Client: A phenylalanine stands out on a greasy helix near the start of my target, a YHS domain protein from Gammaproteobacteria. How does my minibinder meet it?

The target is: MKKRFTLKALFTAVAITASSFSFAGVDTQTDSNDVILAGHDAVAYFTQNKPVLGQAQYTAVHDDAIYRFSSAQNRDAFNANPEKYAPAYGGFCAFGATFGKKFDIDGKAFEIVDGKLYVNKNPEVYKAWKKDIPKHLIEANEQWPSIEFTPSGEL

The 86-residue starting design is: EIDFRPAKSPEERKIVESAYEKMKGIAEIAEKYPIPESIKRYLELLARSLYKYLDEKGPEGAEEFLEGAAGELERIYEELKRRYLQ

Folding the sequences together gives this model.
């Protein structure tokens, strides 16, 4: 009886795989709990045009990253079309991608360009990037294929 | 390995058992098949958060947390079932 509650396969599997395993795959900008966008709601950038922190109970998983949402409605909207709301460049700083670099972000600096979410390290970096977005996107798109699967610490 | 702690009340036990049942199908698949690492980390995050909500918000807050997560757990289970059990 108590073994099922404390030992069963569900928690054994979670505990075994939650520790230091590393798998090759898409590199995304996440925190130590694999949360993308510094915990901000990916849908809210589109619907509210501002950074909105998500909550731990409204989550979805996509491309090996955990997204947090401010509501179940936003979580469900994301799940209906994840590619619509997922950030460019794996959620790393769009300005960093211009230079072939992967920089973390604080979730507060963003822009939607032609229906795609771009994030920047912080508002100061966003101001610099905003000066010539078309140029920076061209340069980032040239760089991204060569760094997409490379861990940020190796660039 | 995450061990659920002994329940402090009948209400806490009911909520923990509900979380266990919602995660059970996914965990059984994860024992037999190589599921995405993010899904495994998500289950661990939910298990840890459940106890945080119990401690900070009581049984009612933990129940709200679990209800909010239930839709994603169901989506993950159905996707894994489609991938591995058919």
């Amino acid at each position: 009886m108590k073994k099922r509650f404390t030992l069963k396969a569900l928690f054994t599997a979670v505990a075994i795989t939650a520790s230091s395993f590393s798998f090759a795959g898409v590199d995304t900008q996440t925190d130590s709990n694999d949360v993308i966008l510094a915990g901000h709601d990916a849908v809210a950038y589109f619907t509210q045009n501002k950074p909105v922190l998500g909550q731990a109970q409204y989550t979805a998983v996509h491309d090996d990253a955990i997204y947090r949402f401010s509501s179940a409605q936003n979580r469900d909207a994301f799940n209906a079309n994840p590619e619509k709301y997922a950030p460019a460049y794996g959620g790393f700083c769009a300005f960093g991608a211009t230079f072939g670099k992967k920089f973390d972000i604080d979730g507060k600096a963003f822009e939607i360009v032609d229906g795609k979410l771009y994030v920047n390290k912080n508002p100061e970096v966003y101001k610099a990037w905003k000066k010539d977005i078309p140029k920076h996107l061209i340069e980032a798109n040239e760089q991204w294929p060569s760094i997409e699967f490379t861990p940020s610490g190796e660039l | 390995e995450i061990d659920f702690r002994p329940a402090k009340s009948p209400e806490e036990r009911k909520i923990v058992e509900s979380a266990y049942e919602k995660m059970k199908g996914i965990a059984e698949i994860a024992e037999k098949y190589p599921i995405p690492e993010s899904i495994k980390r998500y289950l661990e995050l939910l298990a840890r958060s459940l106890y945080k909500y119990l401690d900070e918000k009581g049984p009612e807050g933990a129940e709200e947390f679990l209800e909010g997560a239930a839709g994603e757990l169901e989506r993950i289970y159905e996707e894994l079932k489609r991938r591995y059990l058919q």

Consultant: That is target F11, contacted by binder F4, Y20, M23 and A47. The binder's second and third helices also meet target strands carrying T59, V61 and I66. All structures and binding outcomes here are computational estimates, not measurements.

Client: The first step pairs A30L in binder helix 1 with L45I in helix 2. What happens?

Consultant: The variant is expected to be a weaker binder. Binder A30 has no consistent target contact, while L45 rests against target I66. The new complex cannot be placed reliably, and neither replacement can be blamed separately.

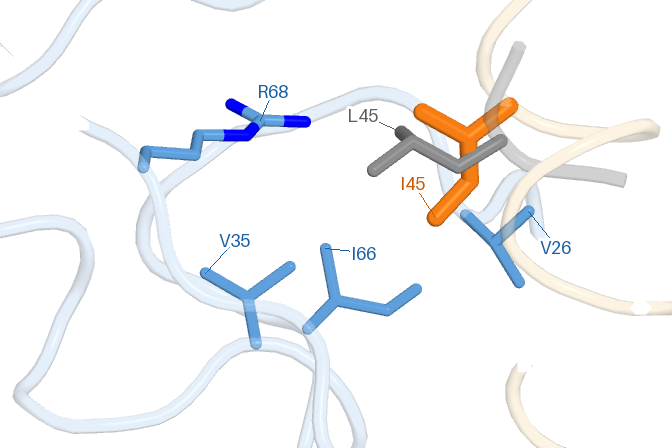
L45I near target V35, I66 and R68, with the old side chain gray, the new one orange and target residues blue. In every panel, a dashed line is a polar contact in that particular model; the text goes by what most predictions agree on, which may be fewer bonds.

Client: What about L43V in helix 2?

Consultant: Expect a weaker binder than the incumbent, which is still the starting design. Binder L43 leans on target V14. Valine is shorter and less comfortable in a helix, which may matter, though its position is uncertain.

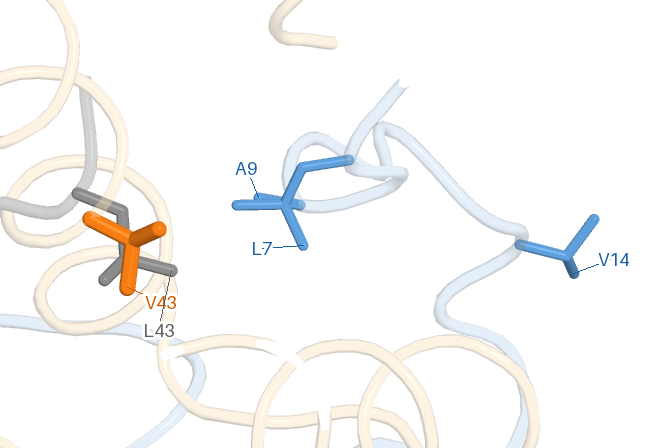
L43V with target L7, A9 and V14.

Client: And L43A?

Consultant: That is expected to be a far weaker binder, with no dependable binding geometry. Alanine removes more of the side chain than valine and fares worse, suggesting that hydrophobic bulk here supports the contact with target V14 or the binder's own fold.

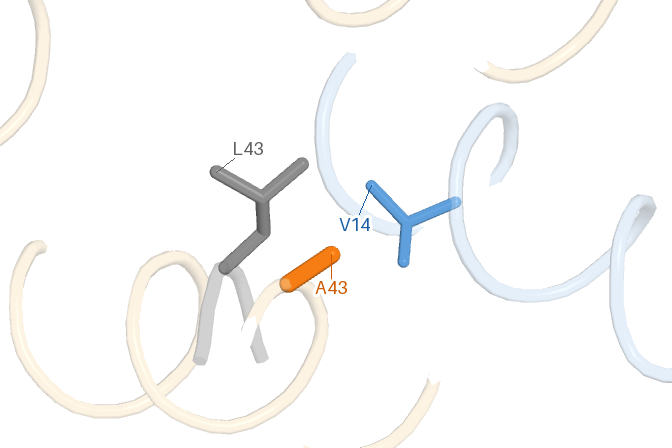
L43A beside target V14.

Client: How do D3W in the opening loop and G68Y in helix 3 fare?

Consultant: A much weaker binder is expected. Binder D3 has no regular partner, and G68 just grazes target Q57, Y58 and R75. Tyrosine may not fit where glycine sits so close, but the complex is uncertain and tryptophan could contribute.

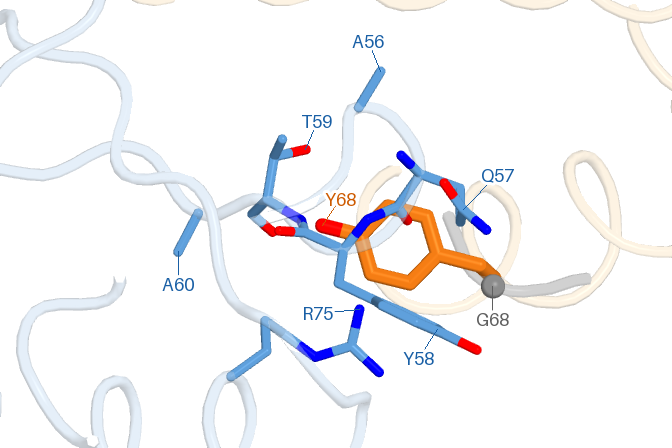
G68Y laid onto the earlier design's pose, near target Q57, Y58 and R75.

Client: What does S49N do in helix 2?

Consultant: It is expected to make a weaker binder. The serine only brushes target A56, and the variant has no trustworthy placement, so the contacts do not explain the loss.

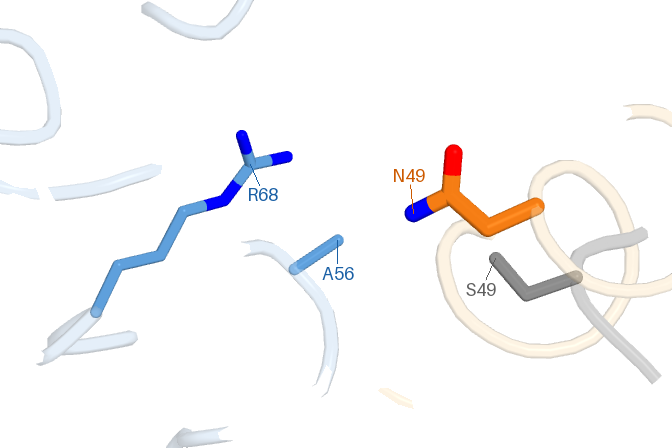
S49N with target A56 and R68.

Client: Suppose D3L comes with I76A in helix 3?

Consultant: The pair is expected to give a far weaker binder. Binder I76 covers target V61, whereas D3 lacks a steady partner. Losing that hydrophobic cover is a plausible cause, but the replacements are not separated and the new arrangement is unclear.

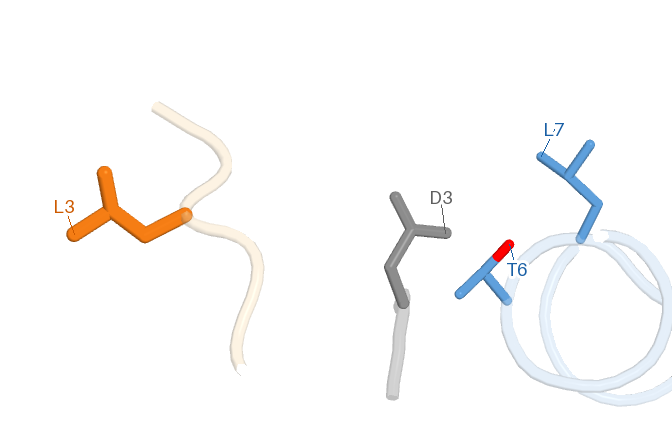
D3L overlaid on the earlier design's pose, beside target T6 and L7.

Client: And M23F in helix 1 with S38Y in helix 2?

Consultant: This step is expected to yield a weaker binder. Binder M23 nestles against target L10 and F11, and binder S38 hydrogen-bonds to target D64. Either new ring might crowd its neighbors, although no reliable complex shows this.

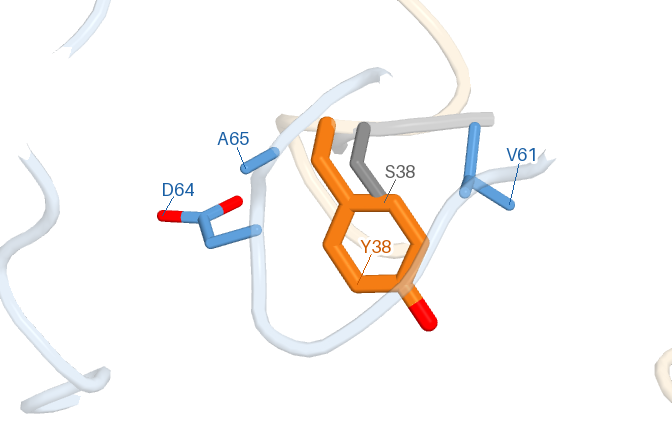
S38Y with target V61, D64 and A65.

Client: What about the binder's R75A, in helix 3?

Consultant: Expect a much weaker binder. The arginine hydrogen-bonds to the backbone of target V61 and lies against target N79. Alanine has neither the reach nor the side-chain donors, which probably explains why the variant finds no convincing fit.

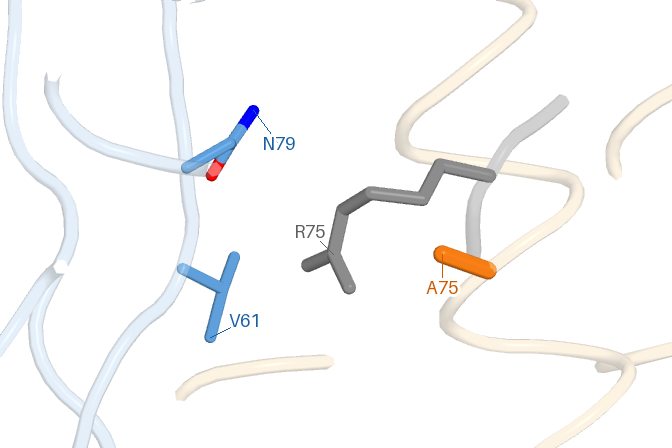
Binder R75A with target V61 and N79.

Client: How about A27L in helix 1 plus F65L in helix 3?

Consultant: That design is expected to be a far weaker binder, so the start remains the incumbent. Binder A27 sits against target L10, and binder F65 against target A56 and Q57. Crowding at the first site or lost surface at the second could be responsible; the new geometry is unresolved.

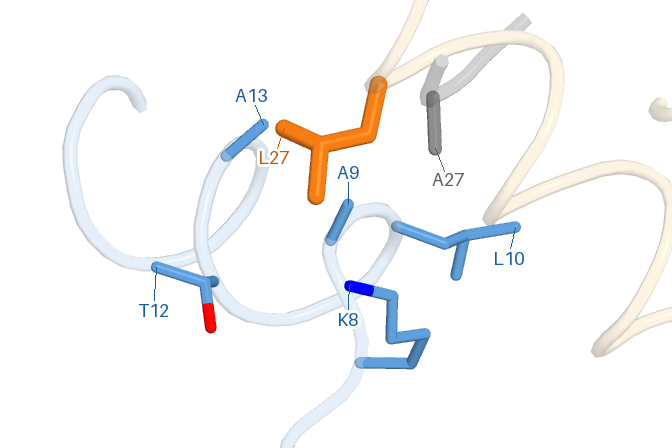
A27L laid onto the earlier design's pose, near target A9, L10 and A13.

Client: What comes of L45Y in helix 2?

Consultant: It is expected to be a far stronger binder and becomes the incumbent. Tyrosine keeps leucine's contact with target I66, reaches target T59 and hydrogen-bonds to the backbone of target A56. A ring with a polar tip seems to suit this mixed surface. The binder also shifts: its F4 gains target L7 and its Y53 gains target A56, while its Y20 and M23 leave target F11.

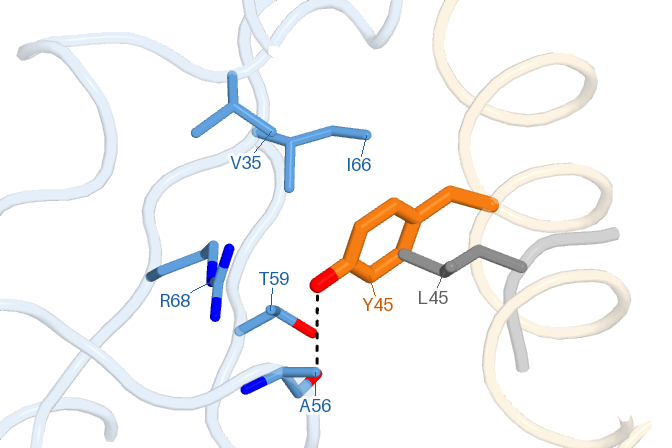
L45Y with target A56, T59 and I66.

Client: With Y45 carried forward, what does V16A do in helix 1?

Consultant: An equally strong binder, roughly, is expected, and the replacement is not kept. Valine skims target F5, whereas alanine meets target L7, as does binder L50. Those new contacts bring no evident benefit.

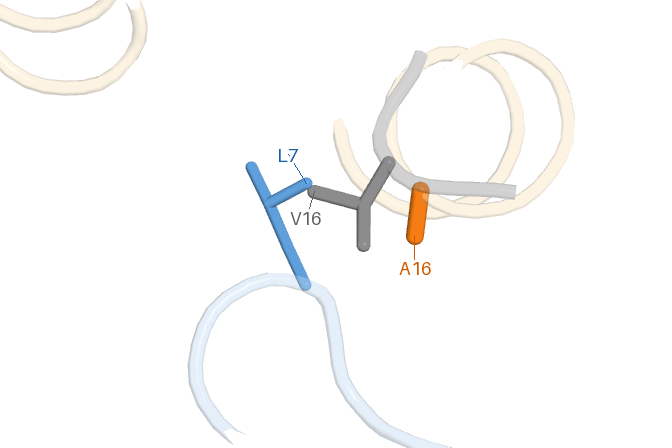
V16A beside target L7, with the old binder laid onto the new pose.

Client: And L43I?

Consultant: It is expected to be a comparable binder, so the incumbent stays. Leucine now only grazes target V14, and isoleucine grazes target L10. As the binder shifts, its I2 meets target L7 and its D3 forms a salt bridge with target R4, while its Y45 trades target A56 and T59 for N33. Unlike valine and alanine, tried in the starting design, isoleucine preserves leucine's size, which may be what matters.

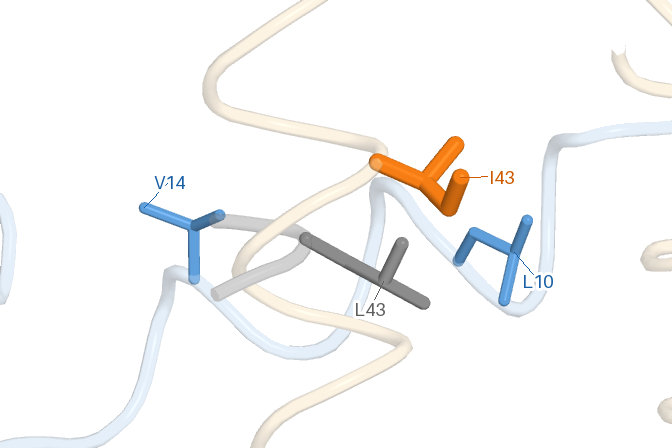
L43I with target L10 and V14.

Client: What about Y42W and E44A together in helix 2?

Consultant: The result is expected to be a stronger binder, and both are carried forward. Tryptophan retains tyrosine's hydrogen bond to target T59 and its contacts with target V61 and I66. Alanine gives up glutamate's contact with target V14. Binder Y45 moves from target A56 and T59 to N33 and V35, and binder E72 loses target T59. A broader ring may cover the strands better, or removing a charge beside a greasy helix may help; this step cannot distinguish them.

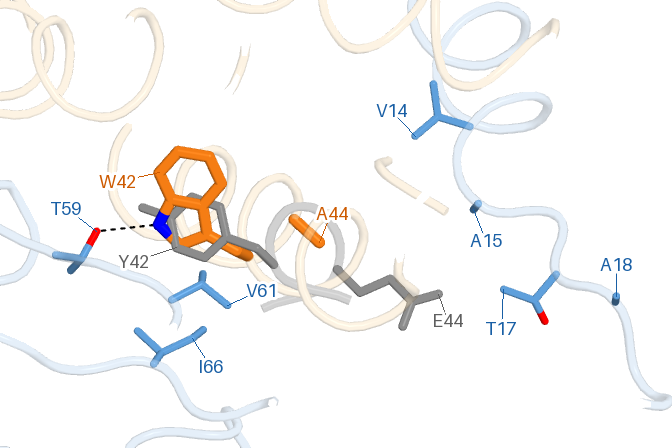
Y42W and E44A with target V14, T59, V61 and I66.

Client: How does S38K compare with that incumbent?

Consultant: It is expected to be a weaker binder. Lysine touches target V61 and D64 but loses serine's hydrogen bond to D64, and forms no salt bridge in return. Binder K40 also loses target T17, while binder Y20 gains target K3. An opposite charge nearby is apparently not enough.

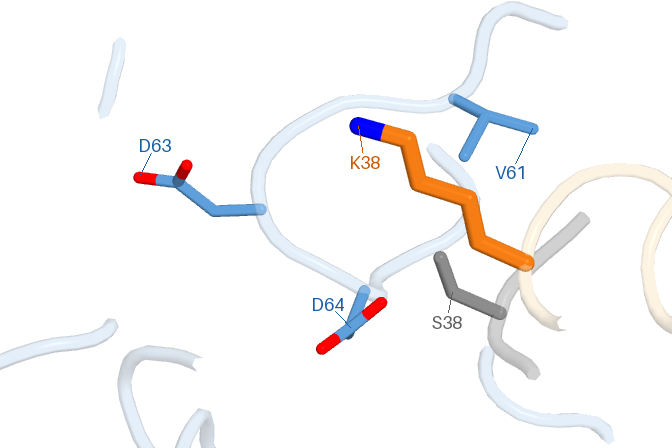
S38K with target V61, D63 and D64.

Client: And S38I?

Consultant: A stronger binder is expected, making this the incumbent. Isoleucine also gives up the hydrogen bond, but tucks against target D34, V61, D64 and A65, and binder E72 regains target T59. A compact hydrophobic side chain seems to fill this niche better than small serine or long, charged lysine.

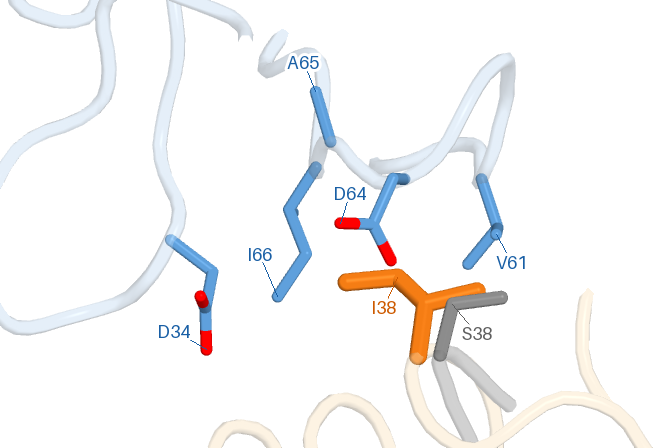
S38I with target D34, V61, D64 and A65.

Client: What does E72V do in helix 3?

Consultant: It is expected to make a far weaker binder and is dropped. Glutamate lies along target T59, A60 and R75 and hydrogen-bonds to target N79; valine keeps only target R75. The binder shifts, losing hydrogen bonds from its K40 to target T17 and from its own R75 to target N79. Glutamate's length and polar end probably help hold the helix in place.

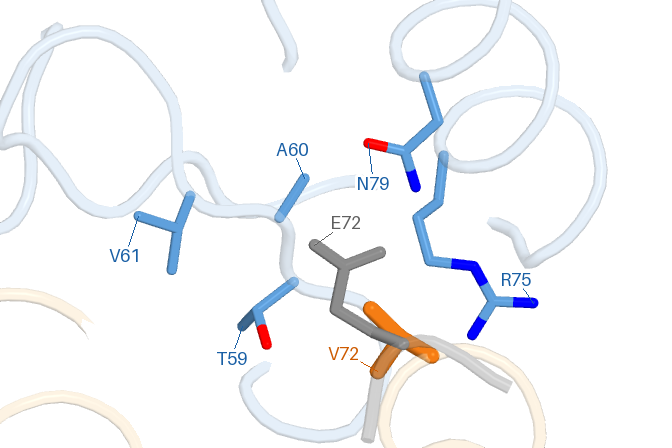
E72V with target T59, A60, R75 and N79.

Client: Which design comes out best overall?

Consultant: The one carrying S38I, Y42W, E44A and L45Y, which is expected to be a far stronger binder than the start.

Its sequence is: EIDFRPAKSPEERKIVESAYEKMKGIAEIAEKYPIPEIIKRWLAYLARSLYKYLDEKGPEGAEEFLEGAAGELERIYEELKRRYLQ

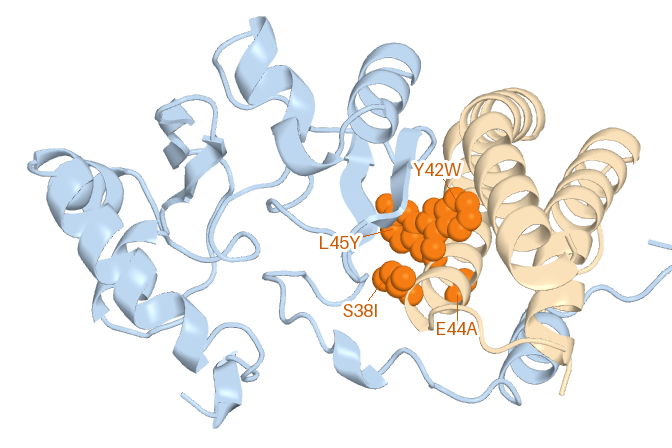
The whole final complex, with the target pale blue, the binder pale orange and side chains that differ from the start as orange spheres.

Client: So what does this target want from a binder?

Consultant: The predictions favor covering target V61 and I66 from helix 2, with a compact hydrophobe at binder position 38 and aromatics able to hydrogen-bond at 42 and 45. Tyrosine at 45 gives the clearest gain, although its hydrogen-bond partner ends up being target R68. Alanine at binder 44, which finally rests against target F11, is favored only as part of a pair with W42.

Around that center, they favor long polar side chains: binder E72 and R75 hydrogen-bond to target N79, and binder R41 forms salt bridges with target D34 and D64, though no step tests R41. Binder position 43 appears to need leucine-sized bulk.

They disfavor shortening binder 43, 72 or 75, lysine at 38 and asparagine at 49. More tentatively, since those replacements come in pairs, they argue against enlarging binder A27 or G68 and against trimming F65 or I76.